# Walking through a nanobody interface with an AlpA family protein

The target is an AlpA family phage regulatory protein from Pseudomonadota.

Target sequence: MSDLNLQDRYLRPAGVAQKLGVCVASVWARVKSDPAFPRPIKLSARTTVFAESEIDAYVRQRAAASRQN

Starting nanobody, numbered sequentially rather than by an antibody scheme: QVQLVESGGGLVQPGGSLRLSCVASGFTNYKGYTSLGGWFRQAPGKEREGLSLIRWPGGDLTSYSDSVKGRFTISRDNAKNTVYLQMNSLKPEDTAVYYCVAFEHYRFYYLAYWGQGTQVTVSS

Folding the sequences together gives this model.
Amino acid sequence: MSDLNLQDRYLRPAGVAQKLGVCVASVWARVKSDPAFPRPIKLSARTTVFAESEIDAYVRQRAAASRQN
Amino acid sequence: QVQLVESGGGLVQPGGSLRLSCVASGFTNYKGYTSLGGWFRQAPGKEREGLSLIRWPGGDLTSYSDSVKGRFTISRDNAKNTVYLQMNSLKPEDTAVYYCVAFEHYRFYYLAYWGQGTQVTVSS
């Protein structure tokens, strides 16, 4: 096992906001209000990120749910 | 090509200590892009857990997860491009593969580089 995740990306809150088309405050509101929203990962006291794969999965799930109507 | 190489794992009894080392190579811009170095671990059947981070190469910021705070200490030696994890008061629940990580800072994300891992086993 020589290479676990060299291309792994961890989005900053601004990167999540950009991907979702919302403001950063909305990202944090969703963390607080939506249990299905990806949990933040604290890299340090001043640095919090989100796994890009989890954000992408969240977007796919919500897109699928919206189309069921 | 970025490479991280861990060493220092092994078998230790509860209450014992180990010191992990992680040597980084292949960074083309030592000054500009490596923002954080650190350690994660993964126990069998569990998700990878962040343990400790340090700003690398510069700065004085360190952080620890609640599970290791007070027992583990992260440090660095910039001359050797090395990050260390001193692990004291080891418990059986610390048994895991320990991974060194470096995060390159970009405006909207961090790009993670992982080592291959070193096994730490805490057992009587």

All structures and binding changes here come from a computational model, and none is measured.

## CDR3 along the target's strand and helix

The first design carries L36G and Y109D, and its predicted affinity falls sharply. In the parent, here the starting nanobody, CDR1's Leu36 rests on target Leu43 and CDR3's Tyr109 on target Arg9 and Leu11. The variant has no reliable pose, so its new contacts are unknown, but both substitutions remove nonpolar packing surface.

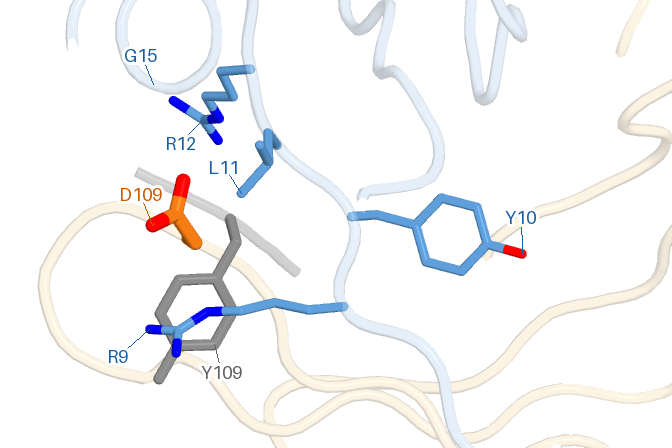
Y109D is shown with the old side chain gray, the new one orange, and target Arg9, Tyr10, Leu11, Arg12 and Gly15 blue. The close-ups each come from a single predicted structure, whose polar contacts are dashed; the text follows the consensus of the predictions, so the two can differ.

Once F103N and F108L are in the sequence, affinity is expected to be much lower. The parent's Phe103 touches target Tyr10 and Leu43. Its Phe108 covers the target helix at Ala14, Gly15 and Gln18, and hydrogen-bonds backbone to backbone with target Arg12. The new pose is uncertain, and either missing ring could matter.

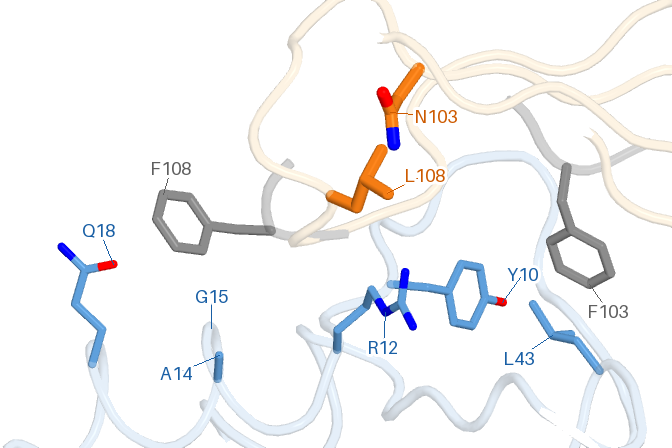
F108L and F103N appear with target Tyr10, Arg12, Ala14, Gly15, Gln18 and Leu43.

Together, F108E and Y110A push predicted binding far downward. The parent's Tyr110 pairs its backbone with target Tyr10 and nestles among target Arg12, Leu43, Thr47 and Val49. No dependable pose emerges, but alanine would presumably leave that space unfilled, while glutamate puts a charge where a ring lay on the helix.

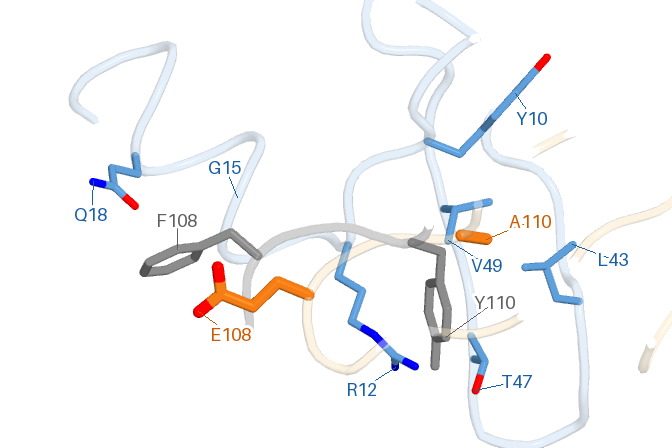
Y110A and F108E appear with target Tyr10, Arg12, Gly15, Gln18, Leu43, Thr47 and Val49.

With F108L and A112H, modelled affinity falls. The parent's Ala112 pairs its backbone with target Asp8 and touches target Tyr10, where histidine may be too bulky, though the variant's placement is unresolved. The earlier F108L design fares worse, suggesting that F103N is the costlier companion.

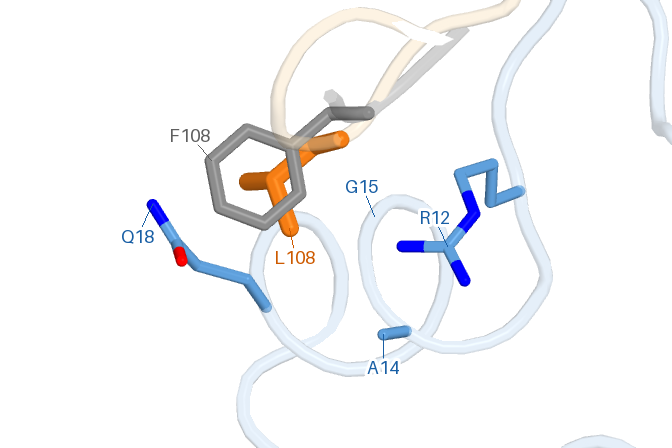
F108L is shown beside target Arg12, Ala14, Gly15 and Gln18.

Once L53M and F108Q are introduced, computed affinity is lower. In the parent, CDR2's Leu53 meets target Leu43 and Phe108 lies on the helix. Methionine stays hydrophobic whereas glutamine is polar, but with two changes and no trustworthy pose, neither can be singled out.

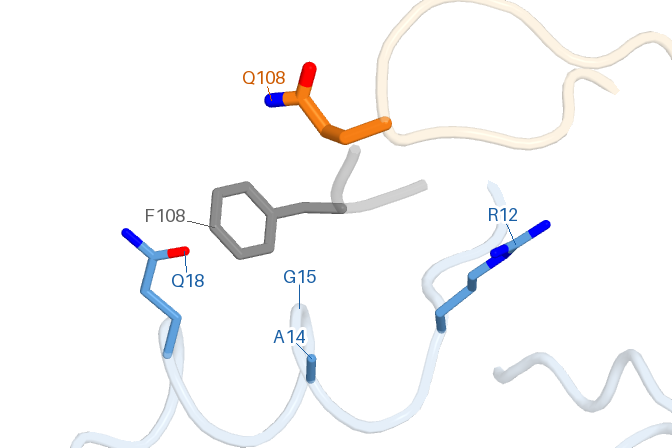
F108Q is shown beside target Arg12, Ala14, Gly15 and Gln18.

F108R with Y109A moves predicted binding downward. The binder gives up neighboring rings, one on the helix and one on target Arg9 and Leu11, and cannot be placed with confidence. Arginine's long chain is probably a poor substitute for a flat ring, and alanine has little reach.

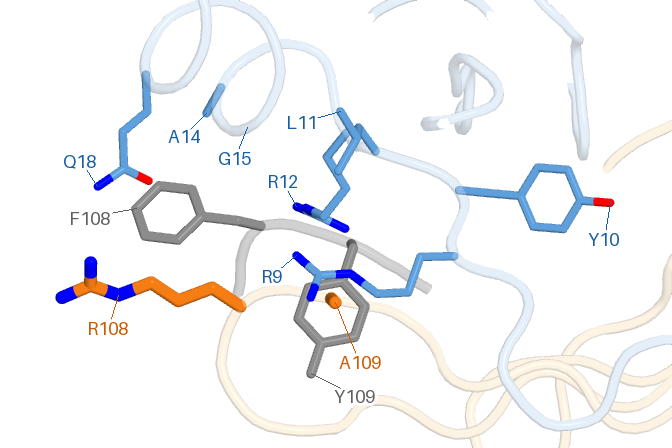
F108R and Y109A, laid onto the parent's pose, appear with target Arg9 through Arg12, Ala14, Gly15 and Gln18.

## Around target Arg9 and Arg12

The binder is next modified through Y33D and H105R, and its predicted affinity rises. CDR1 position 33 has no consistent target contact before or after. The binder's His105 hydrogen-bonds to and leans on target Arg12, whereas Arg105 brings a like charge near it. Binder Arg55 also comes close to target Arg46. Since like charges repel, these contacts do not explain the gain. This design becomes the parent.

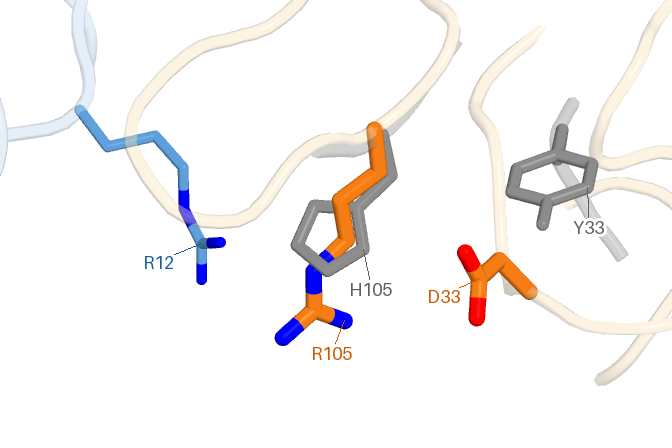
H105R and Y33D are shown with target Arg12.

Once Y106R and Y110W are added to this parent, expected affinity is lower. Binder Tyr106 has a backbone hydrogen bond to target Arg12, which Arg106 lacks. Trp110 keeps the backbone pairing with target Tyr10, but trades packing on target Arg12 for Leu43. A new backbone bond between binder Trp114 and target Leu6 apparently cannot offset the losses around target Arg12.

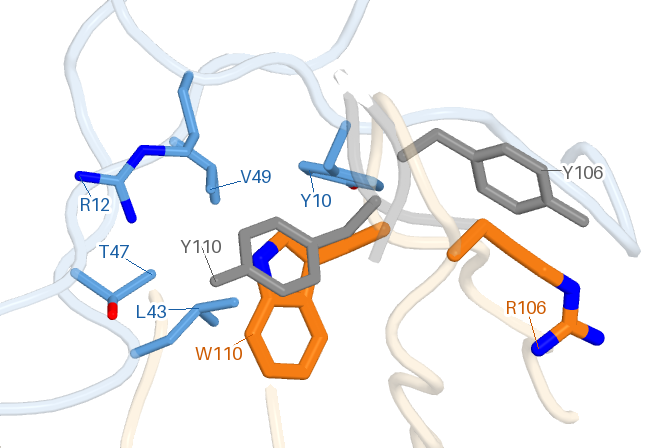
Y110W and Y106R appear with target Tyr10, Arg12, Leu43, Thr47 and Val49.

F108E and Y109N drive modelled binding steeply down. Polar side chains replace the rings that cover the helix and target Arg9 and Leu11, and no credible pose results. Burying polar groups without partners costs favorable interactions with water, which may be the trouble here.

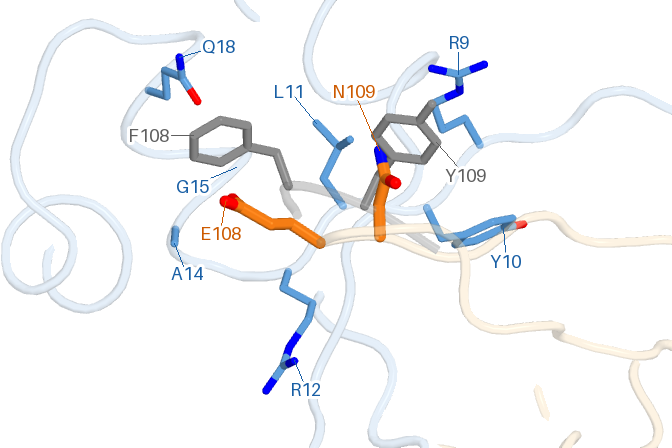
Y109N and F108E appear with target Arg9 through Arg12, Ala14, Gly15 and Gln18.

With Y109F and Y110H, predicted affinity drops sharply. Binder Phe109 still lies against target Arg9 and Leu11. His110 retains the backbone bond to target Tyr10 and the packing on Arg12, but no longer reaches target Thr47 and Val49. That points toward the smaller, more polar ring at 110, although the pair does not isolate it.

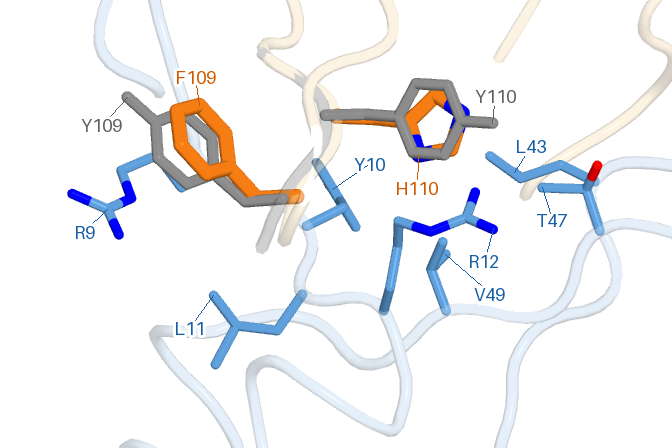
Y110H and Y109F appear with target Arg9 through Arg12, Leu43, Thr47 and Val49.

Once Y109S and L111H are in place, computed affinity is far lower. In this parent, Tyr109 and Leu111 both touch target Arg9, and the tyrosine also covers target Leu11. Arginine has a hydrocarbon stem that serine and histidine may cover poorly, though the variant's pose is too uncertain to show this.

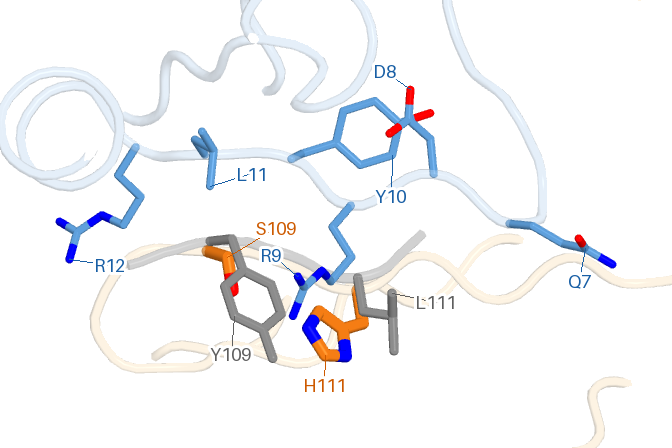
Y109S and L111H are shown along target Gln7 through Arg12.

## CDR2 and CDR3 contacts

L61E and L111M push predicted binding upward. In CDR2, Leu61 has no lasting target contact, but Glu61 hydrogen-bonds to target Ser44 and the backbone of Ala45, and forms a salt bridge with target Arg46. A carboxylate suits this polar, positively charged patch. Binder Arg55 gains hydrogen bonds to target Ser44 and Thr47, while flexible Met111 reaches target Gln7 as well as Arg9. Either substitution may contribute, and both pass into the new parent.

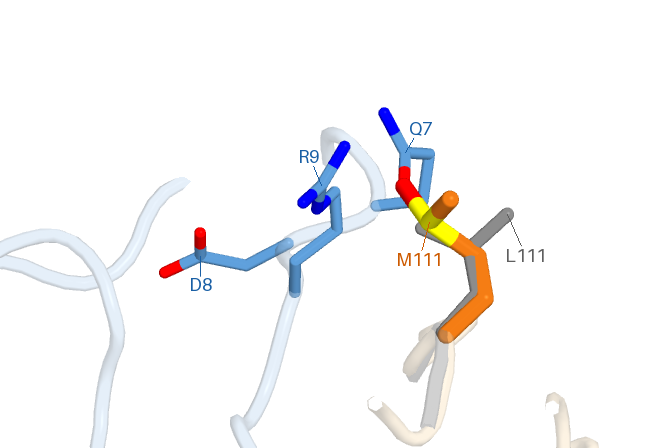
L111M is shown beside target Gln7, Asp8 and Arg9.

When Y106F and R107E modify that parent, modelled affinity holds about steady. Both binder positions hydrogen-bond to target Arg12 through their backbones, before and after, which probably explains why even a charge reversal is tolerated. Neither substitution is carried forward.

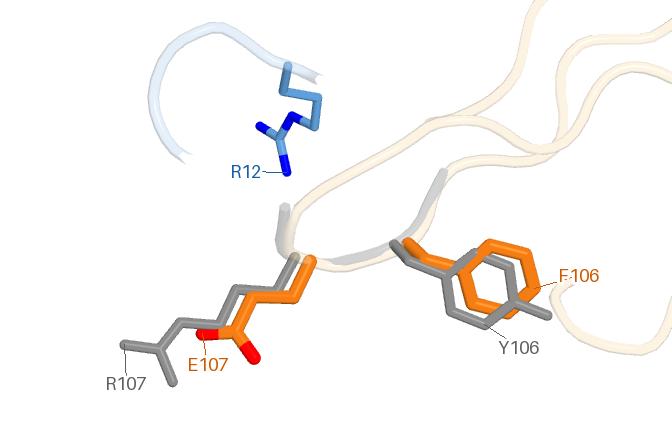
Y106F and R107E are shown with target Arg12.

Once W56G and Y110W are present, expected affinity is much lower. CDR2 position 56 makes no stable target contact with either residue, and Trp110 again exchanges target Arg12 for Leu43. Some contacts appear elsewhere, but binder Arg55 loses both hydrogen bonds and Leu36 leaves target Thr47. Glycine may loosen CDR2, affecting the interface indirectly.

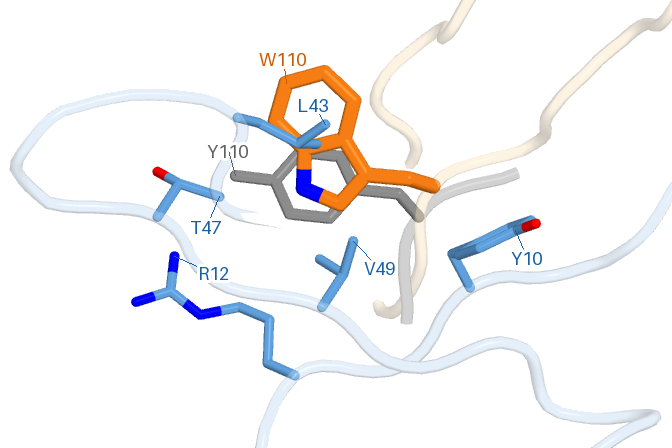
Y110W appears among target Tyr10, Arg12, Leu43, Thr47 and Val49.

R55S with Y110W sends predicted binding far downward. Binder Ser55 lacks the arginine's hydrogen bonds to target Ser44 and Thr47, and Glu61 loses its own to target Ser44 and Ala45. Trp110 shifts its packing as before. Arg55 may therefore organize a polar network worth its closeness to target Arg46, though the tryptophan could share the blame.

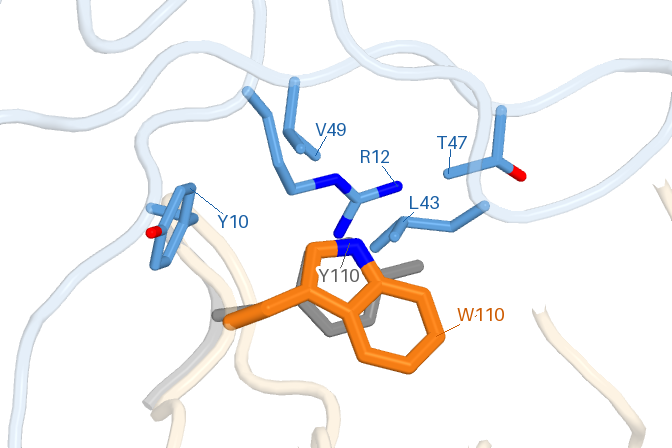
Y110W is drawn with target Tyr10, Arg12, Leu43, Thr47 and Val49.

## The aromatic residues of CDR3

With Y109N and Y113W, computed affinity falls steeply. The parent's Tyr109 covers target Arg9 and Leu11, and its Tyr113 touches target Gln7. No convincing pose shows how the larger tryptophan fits, but the result matches every other design that removes the ring at 109.

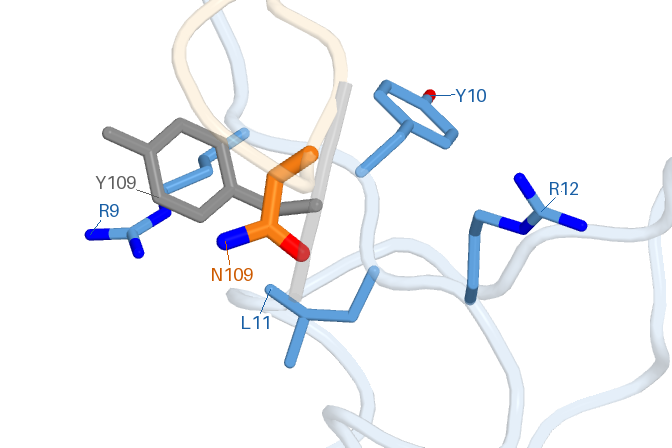
Y109N is shown beside target Arg9, Tyr10, Leu11 and Arg12.

Once F103I and Y113L are made, predicted affinity is far lower. Binder Ile103 fails to hold the phenylalanine's contacts with target Tyr10 and Leu43, and Leu113 only grazes target Leu6 and Gln7. Binder Leu36 also parts from target Leu43 and Thr47. Both replacements are hydrophobic, so shape and reach seem to matter too.

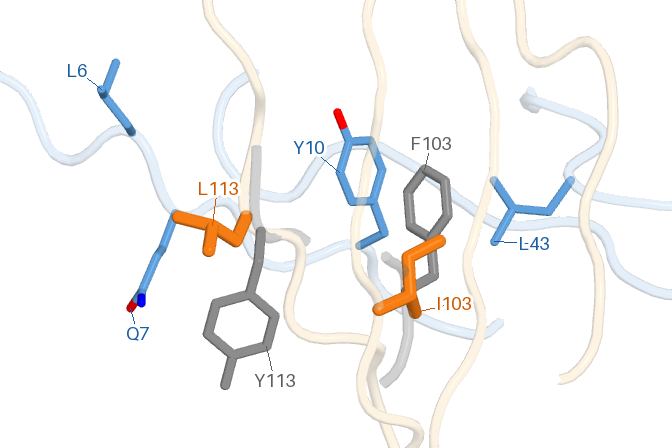
F103I and Y113L appear with target Leu6, Gln7, Tyr10 and Leu43.

Y110W and M111Y push modelled binding strongly downward. The parent's Tyr110 sits against target Arg12, Thr47 and Val49, and its Met111 against target Gln7 and Arg9. Enlarging both neighbors may disturb the backbone pairing with the target strand, but there is no reliable pose to confirm it.

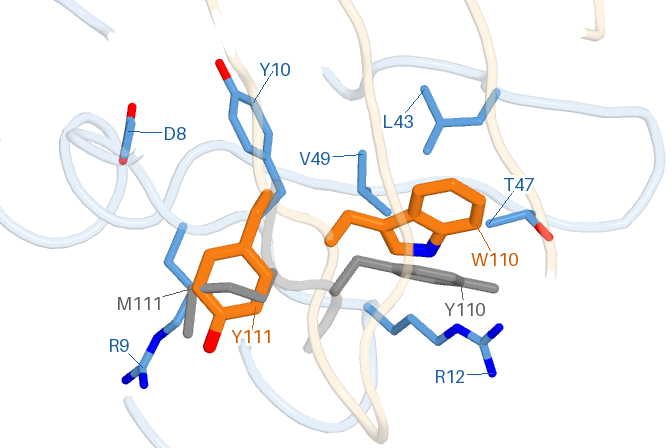
Y110W and M111Y appear with target Asp8, Arg9, Tyr10, Arg12, Leu43, Thr47 and Val49.

When the binder takes F103Y and Y110H, its predicted affinity falls. Tyr103 preserves the packing on target Tyr10 and Leu43, while His110 again misses target Thr47 and Val49, a plausible source of the decline. Framework Ser63 also loses its hydrogen bond to the backbone of target Leu43, and binder Met111 leaves target Gln7.

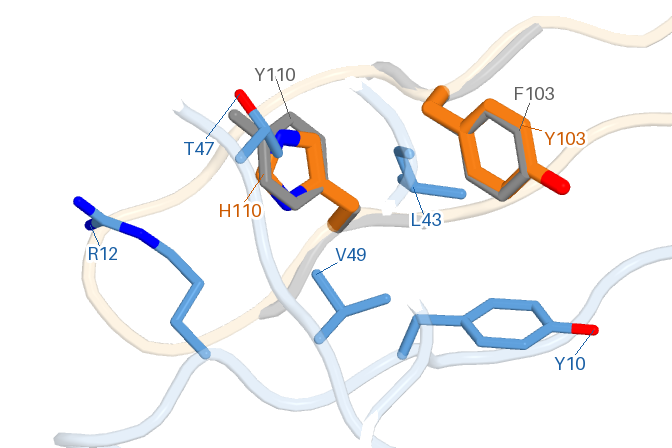
Y110H and F103Y appear with target Tyr10, Arg12, Leu43, Thr47 and Val49.

## What this target wants

The best design carries Y33D, L61E, H105R and L111M, and is predicted to bind far better than the start. In its moderately confident interface, binder Asp33 joins Glu61 in forming a salt bridge with target Arg46.

Final sequence: QVQLVESGGGLVQPGGSLRLSCVASGFTNYKGDTSLGGWFRQAPGKEREGLSLIRWPGGDETSYSDSVKGRFTISRDNAKNTVYLQMNSLKPEDTAVYYCVAFERYRFYYMAYWGQGTQVTVSS

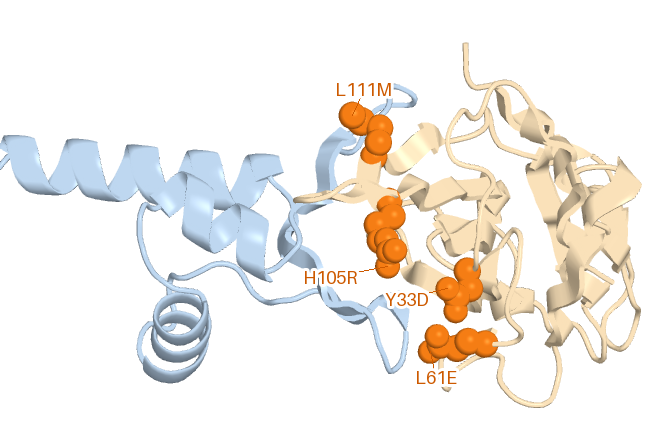
The whole final complex shows the target pale blue, the binder pale orange, and side chains that differ from the start as orange spheres.

The predictions favor a CDR3 whose backbone pairs with target Asp8, Tyr10 and Arg12 and carries well-fitted rings. Binder Phe103 meets target Tyr10 and Leu43, Phe108 covers the helix, Tyr109 covers target Arg9 and Leu11, and Tyr110 spans target Arg12, Thr47 and Val49. Beside these, they favor flexible, nonpolar Met111 and small Ala112. Facing target Ser44 through Thr47, they favor acidic side chains at binder positions 33 and 61, with Arg55 supplying hydrogen bonds. Binder positions 106 and 107, which act through their backbones, appear more tolerant.

The predictions argue against removing the CDR3 rings at 103, 108 and 109, replacing Tyr110 with alanine, histidine or tryptophan, or cutting back the binder's Leu36, Arg55 or Trp56. Because every design changes two residues at once, each preference for a single position remains an inference.